Interviewer: The target is the POU-specific atypical domain of human hepatocyte nuclear factor 1-alpha.

Target sequence: KELENLSPEEAAHQKAVVETLLQEDPWRVAKMVKSYLQQHNIPQREVVDTTGLNQSHLSQHLNKGTPMKTQKRAALYTWYVRKQREVAQQFTHAGQ

Starting antibody Fv: VH: EVTLKESGPALVKPTQTLTLTCTFSGFSLSTSSLGVGWIRQPPGKALEWLANIYILDGKDYNPSLKNRLTISKDTSKNQVVLTMTNMDPVDTATYYCARINESELDVWGQGTMVTVSS VL: DIQMTQSPSSLSASVGDRVTITCLASEDIKDDLAWYQQKPGKAPKLLIYAADDLQSGVPSRFSGSGSGTDYTLTISSLQPEDFATYYCQQDYDVPYTFGGGTKVEIK

A model of the two together, with the target as the first chain:
Amino acid sequence: KELENLSPEEAAHQKAVVETLLQEDPWRVAKMVKSYLQQHNIPQREVVDTTGLNQSHLSQHLNKGTPMKTQKRAALYTWYVRKQREVAQQFTHAGQ
Amino acid sequence: EVTLKESGPALVKPTQTLTLTCTFSGFSLSTSSLGVGWIRQPPGKALEWLANIYILDGKDYNPSLKNRLTISKDTSKNQVVLTMTNMDPVDTATYYCARINESELDVWGQGTMVTVSS
Amino acid sequence: DIQMTQSPSSLSASVGDRVTITCLASEDIKDDLAWYQQKPGKAPKLLIYAADDLQSGVPSRFSGSGSGTDYTLTISSLQPEDFATYYCQQDYDVPYTFGGGTKVEIK
Repeated sequence: KELENLSPEEAAHQKAVVETLLQEDPWRVAKMVKSYLQQHNIPQREVVDTTGLNQSHLSQHLNKGTPMKTQKRAALYTWYVRKQREVAQQFTHAGQ
Repeated sequence: EVTLKESGPALVKPTQTLTLTCTFSGFSLSTSSLGVGWIRQPPGKALEWLANIYILDGKDYNPSLKNRLTISKDTSKNQVVLTMTNMDPVDTATYYCARINESELDVWGQGTMVTVSS
Repeated sequence: DIQMTQSPSSLSASVGDRVTITCLASEDIKDDLAWYQQKPGKAPKLLIYAADDLQSGVPSRFSGSGSGTDYTLTISSLQPEDFATYYCQQDYDVPYTFGGGTKVEIK
């Protein structure tokens, strides 16, 4: 994408945050992600469209703690971290 | 060492309810990445997935058997119980329980043969 | 329901041969595919998960490949202990269906 490139430092930080989340209890992170979706009125369809996750499995993971493979959790957490940055940029960009 | 063992009746009459117990050791269902699943295999035929249960009492059932299956757990006893109602001779199979690790069935019990006949 | 069509249903091969087994899903399963080995009278054993990841303790002659709907298990150099039936299973969506199996016989 030509419009919004992460600097090497920003990309390294994103990766490090995702790796930290992957080391945490998956259910704890699932609750964090669910809370974030609710607080920001983000439909699960947006997560599905971005990550390719199965919608039913994503819902069960977030609501019931059904296990999710490490690669699928990495995709979910990457979306989560990028979305948090996107929201933060909206406030920064609007001040210009 | 992780082990699982199935127990229950070897012979069931048609229409009766089958109750199978999976007793496991070497892990606990208090870990969020783990679960227990049930799979069956009729003699000489392919494997068929039945049901899964996870740490927060999340459950998945095979829809073709949805009104016949109930899965439950007793974490203090390291047991998972499968109940299947209205047994029929076509349900004759070896029944396995297995540990789910991030969706994969990575350790299996030895299986228990259940014959359904009058 | 996602159907898993496994082929061939059986094959015979010599020790040292390269063996390939295929599994076709009726829809994209996003690499949510596992391979199991089952020897006569025994429970299945996990070989490959996530289409191409080798389970700990499984010999490196086993490998998985594919994406989308088309998946393959390869045994690069068949050994006498590889005589077994092999099953694929998708774990993308309920019901988590298995293929019909491939019986591998050693000549």

All structures and outcomes discussed here are a model's predictions, unverified by measurement.

Numbering each chain sequentially, with H: for heavy, L: for light and no prefix for the target, what comes of H:S30->T + H:S32->T + H:I55->S + L:D93->N?

Designer: This design underperforms the starting reference in silico. Originally, H:S32 grazes the target around D25 and W27, L:D93 brushes N54, and the other two make no lasting contact. The new pose is too uncertain to show which substitution hurts.

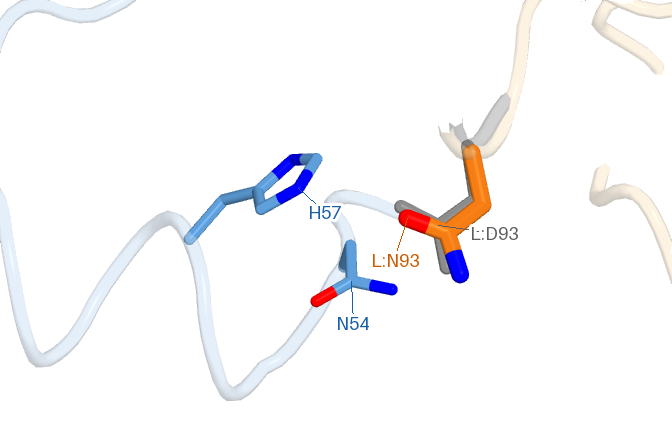
L:D93->N near N54 and H57, with the old binder overlaid on the new pose, the old side chain gray, the new orange and target residues blue. Each close-up shows one of several predicted models, with close polar atoms joined by dashes; the discussion ignores those that don't recur across predictions.

Interviewer: What about H:G58->W?

Designer: It is predicted to diminish binding. This CDR-H2 glycine lies at the edge of K64. Tryptophan may be too bulky there, though the model offers no reliable pose to confirm that.

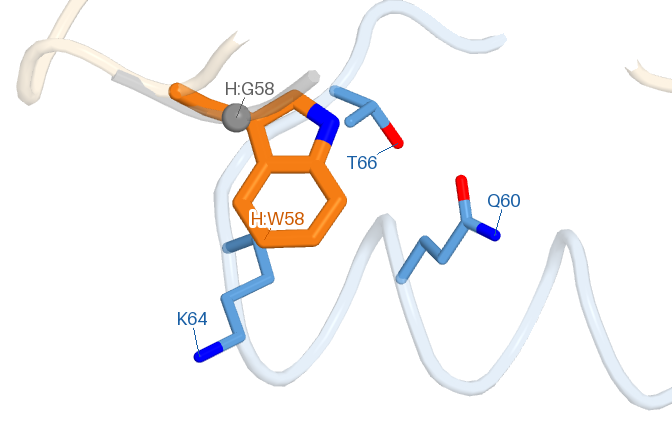
H:G58->W beside Q60, K64 and T66.

Interviewer: And L:Y92->N, in CDR-L3?

Designer: It underperforms in silico. The tyrosine rests against N54 and hydrogen-bonds to it through its own backbone. Asparagine's contacts are uncertain, but losing the ring's broad packing surface is a plausible cost.

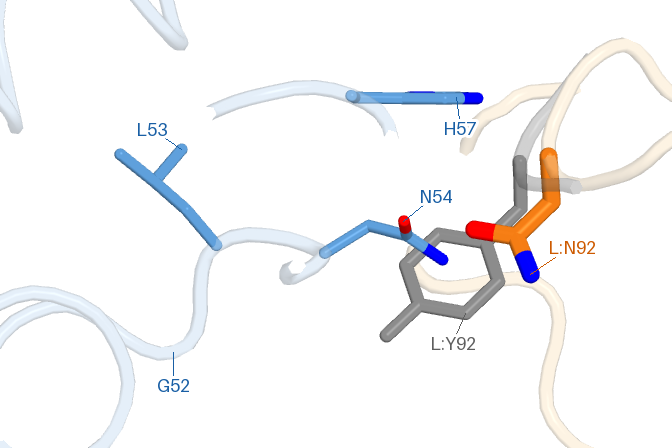
L:Y92->N with G52, L53, N54 and H57.

Interviewer: How does H:S33->V + H:G58->E + H:D60->L + H:E104->D fare?

Designer: The set is predicted to diminish binding. H:E104 forms a salt bridge with K69 in the reference, while the others only skim P67, K64 and Q60. The shorter aspartate might reach K69 less easily, but without a dependable pose no single substitution can be blamed.

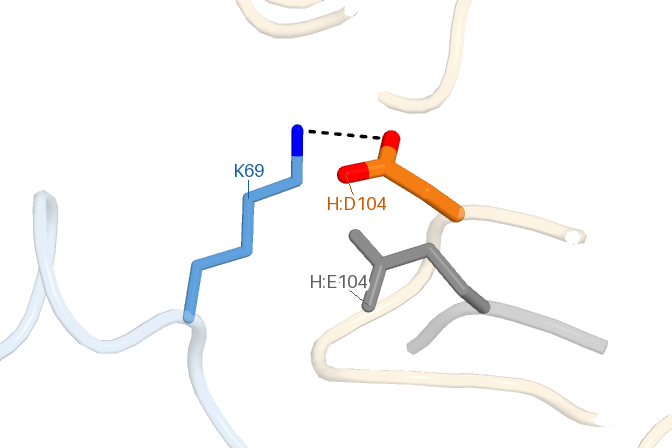
H:E104->D next to K69.

Interviewer: What does L:Y92->F do?

Designer: It is predicted to boost binding slightly, and this design becomes the reference. Phenylalanine drops the hydroxyl, keeps the packing and backbone hydrogen bond with N54, and adds a backbone bond to H57. Alongside the asparagine result, this suggests the ring matters more than the hydroxyl.

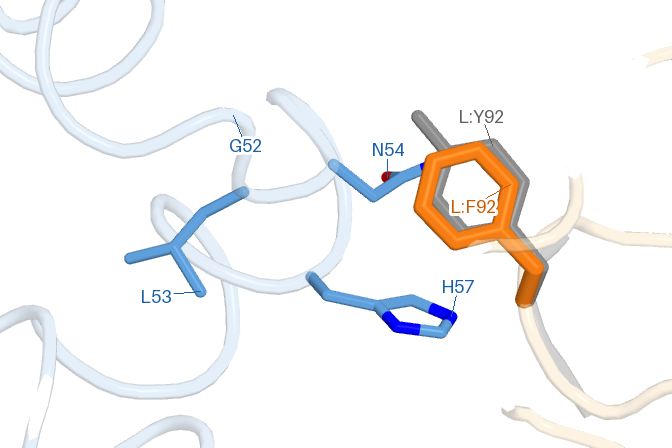
L:Y92->F alongside N54 and H57.

Interviewer: What about H:L56->T + H:S103->T + L:K30->S + L:F92->Y?

Designer: It outperforms the reference in silico, so all four carry forward, including the return to tyrosine. In CDR-H2, leucine leans on W27 and K64, whereas H:T56 sits against W27 and G65 and hydrogen-bonds to the K64 backbone. In CDR-H3, H:T103 adds a hydrogen bond to K69. In CDR-L1, L:S30 adds a side-chain bond to K72 and removes a positive charge beside that lysine.

Elsewhere, H:S32 engages D25 and W27, while H:D60, L:D93 and L:Y96 lose hydrogen bonds. Small hydroxyl side chains seem to suit this polar surface, though the credit cannot be divided.

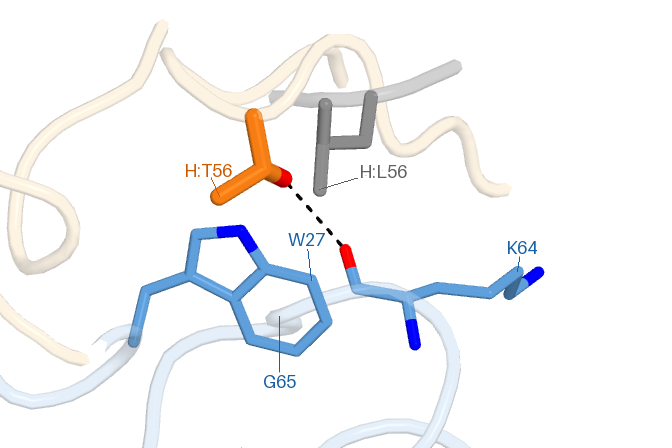
H:L56->T with W27, K64 and G65.

Interviewer: And H:S33->R, in CDR-H1?

Designer: Predicted binding is about unchanged, so the reference stays. Serine only brushes P67, while arginine reaches the backbones of L22 and E24 with hydrogen bonds and lies against P26. It also approaches the positively charged R73. That repulsion, with hydrogen bonds lost at D25 and N54, may cancel the gain.

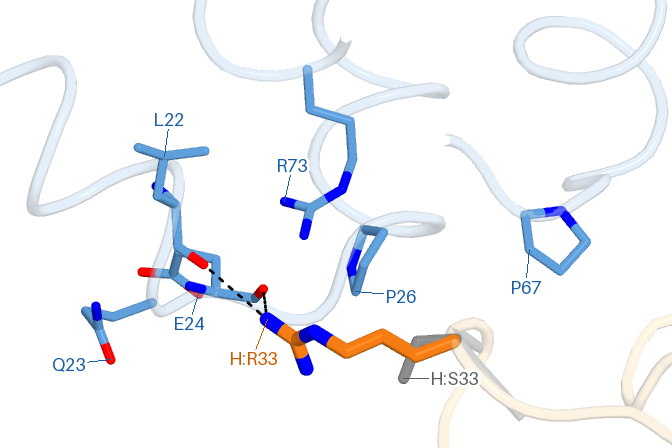
H:S33->R among L22, E24, P26 and R73.

Interviewer: What happens with H:D60->F + H:E104->Y + L:Y92->W + L:D93->E?

Designer: It underperforms by a wide margin in silico. Beforehand, L:Y92 packs against N54 and hydrogen-bonds to it, and the three acidic residues touch the target only lightly. Every replacement is larger and two remove negative charges, so crowding or a poorer charge match is possible, but the new complex cannot be placed reliably.

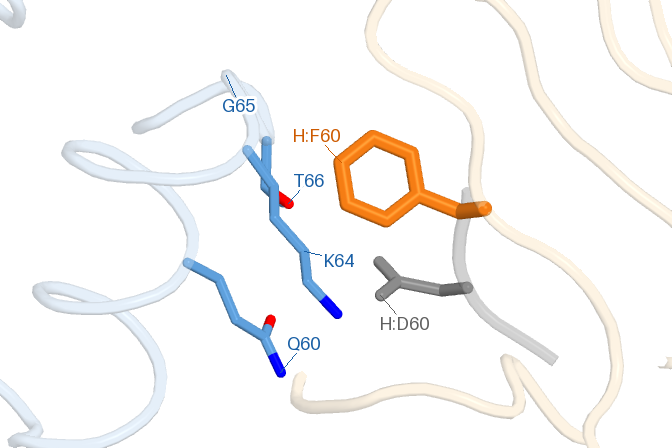
H:D60->F near Q60, K64, G65 and T66.

Interviewer: How about H:S32->T by itself?

Designer: It is predicted to diminish binding. This CDR-H1 serine hydrogen-bonds to D25 and the W27 backbone. Threonine keeps the packing against W27 but loses those bonds, perhaps because its extra methyl makes the hydroxyl harder to position in this loop.

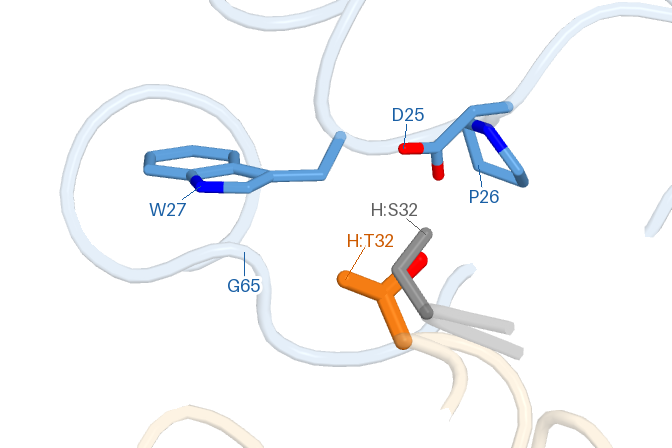
H:S32->T beside D25, P26 and W27.

Interviewer: And H:T31->D + H:S32->T + H:S33->R + H:E104->D?

Designer: It roughly ties the reference in silico and is not kept. Here H:T32 does hydrogen-bond to D25, so its behavior seems to depend on its neighbors. H:R33 bonds to the E24 backbone and meets P26, still near R73. H:D31 gives up a faint contact with D25, and H:D104, like the glutamate in this reference, hardly reaches K69.

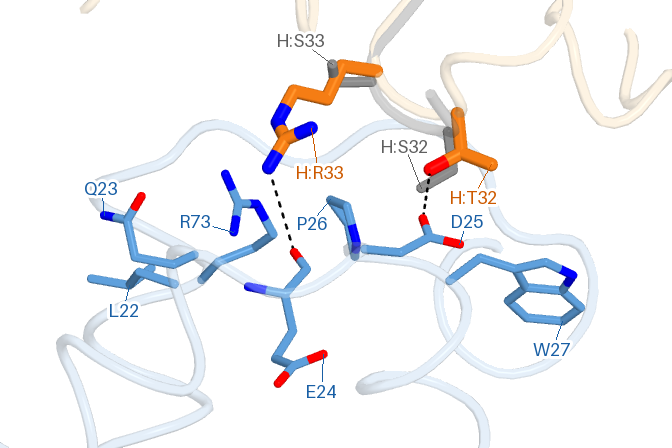
H:S32->T + H:S33->R with E24, D25, P26, W27 and R73.

Interviewer: What does H:T56->Y do?

Designer: It underperforms in silico. Tyrosine covers W27, K64 and G65 but forfeits threonine's hydrogen bond to the K64 backbone, and H:S32 loses contacts with D25 and W27. The large ring may unsettle the neighboring loop.

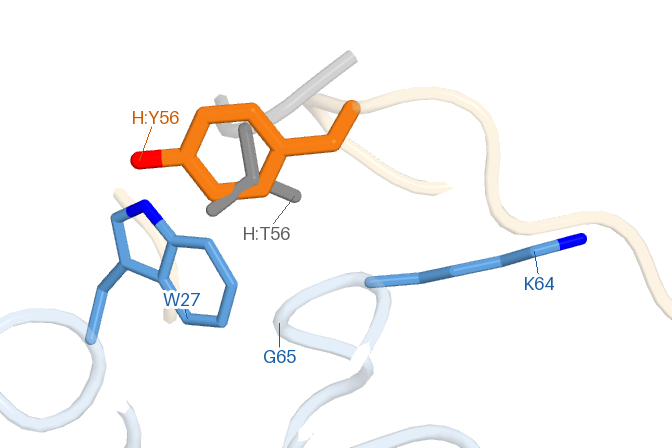
H:T56->Y against W27, K64 and G65.

Interviewer: How does H:T31->D + H:S33->R + H:I55->A + L:Y96->W fare?

Designer: It is predicted to boost binding greatly and becomes the reference. H:R33 again bonds to the L22 and E24 backbones and rests on P26, near R73. H:D31 makes no lasting contact, nor do H:55 and L:96 before or after. H:T56 gains a bond to the G65 backbone, while H:S32 and L:Y92 lose some contacts.

These contacts do not explain so large a gain. Since arginine alone is neutral, H:A55 or L:W96 may help shape the loops, but neither is tested separately.

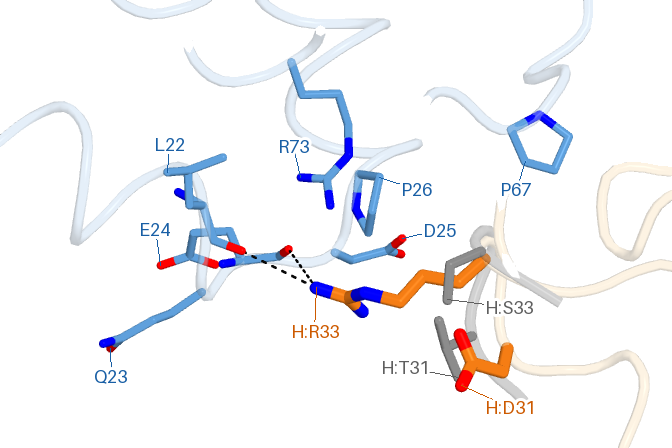
H:S33->R + H:T31->D near L22, E24, D25, P26 and R73.

Interviewer: What about H:G58->A?

Designer: It slightly outperforms the reference in silico and is carried forward. Alanine turns a glancing contact with K64 into real packing, although H:T56 loses its bond to G65. Given the tryptophan result, there seems to be room for a methyl but not a large ring.

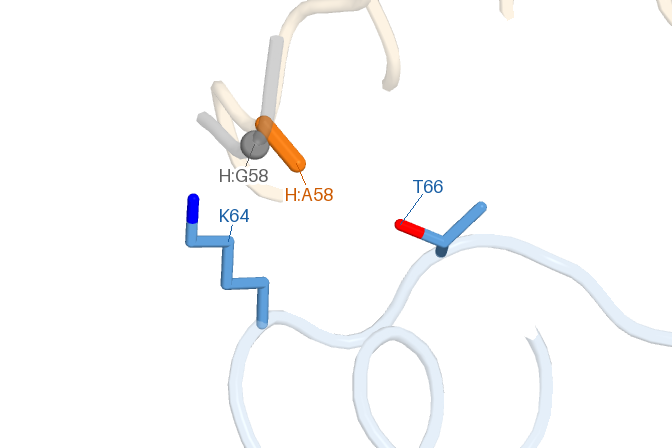
H:G58->A beside K64 and T66.

Interviewer: And H:T103->W?

Designer: It comes out about level in silico, so threonine stays. Tryptophan spreads over H57, P67 and K69, and H:E104 regains its salt bridge with K69. However, threonine's hydrogen bond to K69 disappears, and H:E102 loses packing and its bond to the T70 backbone. The gains and losses appear to balance.

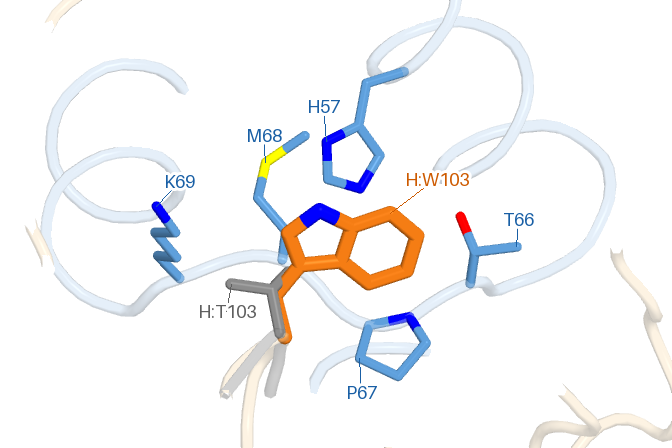
H:T103->W with H57, P67 and K69.

Interviewer: What happens with L:D32->Q?

Designer: It is predicted to diminish binding sharply. This CDR-L1 aspartate forms salt bridges with K69 and K72, whereas neutral glutamine merely lies against K69. L:S30 and L:Y92 also lose backbone hydrogen bonds. Despite gains elsewhere, including a salt bridge from H:E104 to K69, the charge between these lysines seems hard to replace.

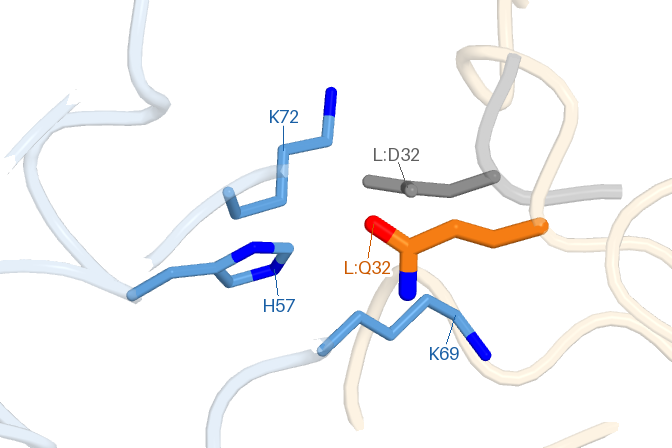
L:D32->Q near H57, K69 and K72.

Interviewer: Which design is best overall?

Designer: The one that adds H:G58->A, which far outperforms the start in silico. Altogether it carries H:T31->D + H:S33->R + H:I55->A + H:L56->T + H:G58->A + H:S103->T + L:K30->S + L:Y96->W, and its interface is modelled with confidence.

Final sequence: VH: EVTLKESGPALVKPTQTLTLTCTFSGFSLSDSRLGVGWIRQPPGKALEWLANIYATDAKDYNPSLKNRLTISKDTSKNQVVLTMTNMDPVDTATYYCARINETELDVWGQGTMVTVSS VL: DIQMTQSPSSLSASVGDRVTITCLASEDISDDLAWYQQKPGKAPKLLIYAADDLQSGVPSRFSGSGSGTDYTLTISSLQPEDFATYYCQQDYDVPWTFGGGTKVEIK

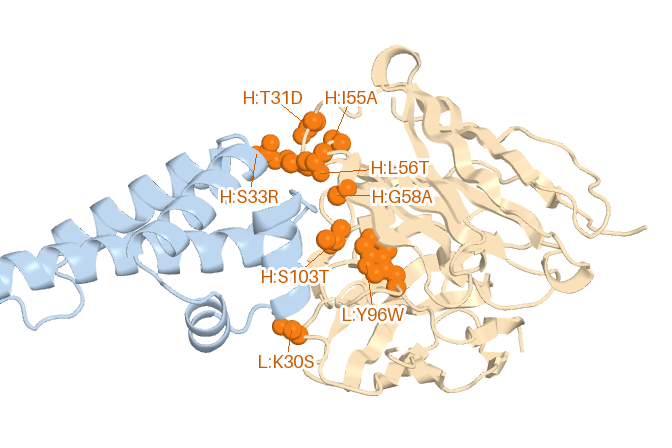
The whole final complex, with the target pale blue, the binder pale orange and side chains that differ from the start as orange spheres.

Interviewer: What does this target want from a binder?

Designer: The predictions favor acidic side chains facing its basic patch: L:D32 between K69 and K72, L:D91 at K69, and H:E102 at T70 and R73. Of these, only L:D32 is tested directly. They also favor small hydroxyl side chains for hydrogen bonding, most clearly serine at H:32 and threonine at H:56, with L:S30 and H:T103 fitting the pattern, although H:103 tolerates tryptophan.

For packing, they favor tyrosine or phenylalanine at L:92 against N54 and alanine at H:58 against K64, while the unchanged H:Y54 covers T66 and P67. H:R33 extends the interface to L22 and E24, but comes out ahead only together with H:D31, H:A55 and L:W96.

They argue against neutralizing L:D32, removing the ring at L:92, or placing large aromatics at H:56 or H:58, and they show little reward for added packing that displaces hydrogen bonds.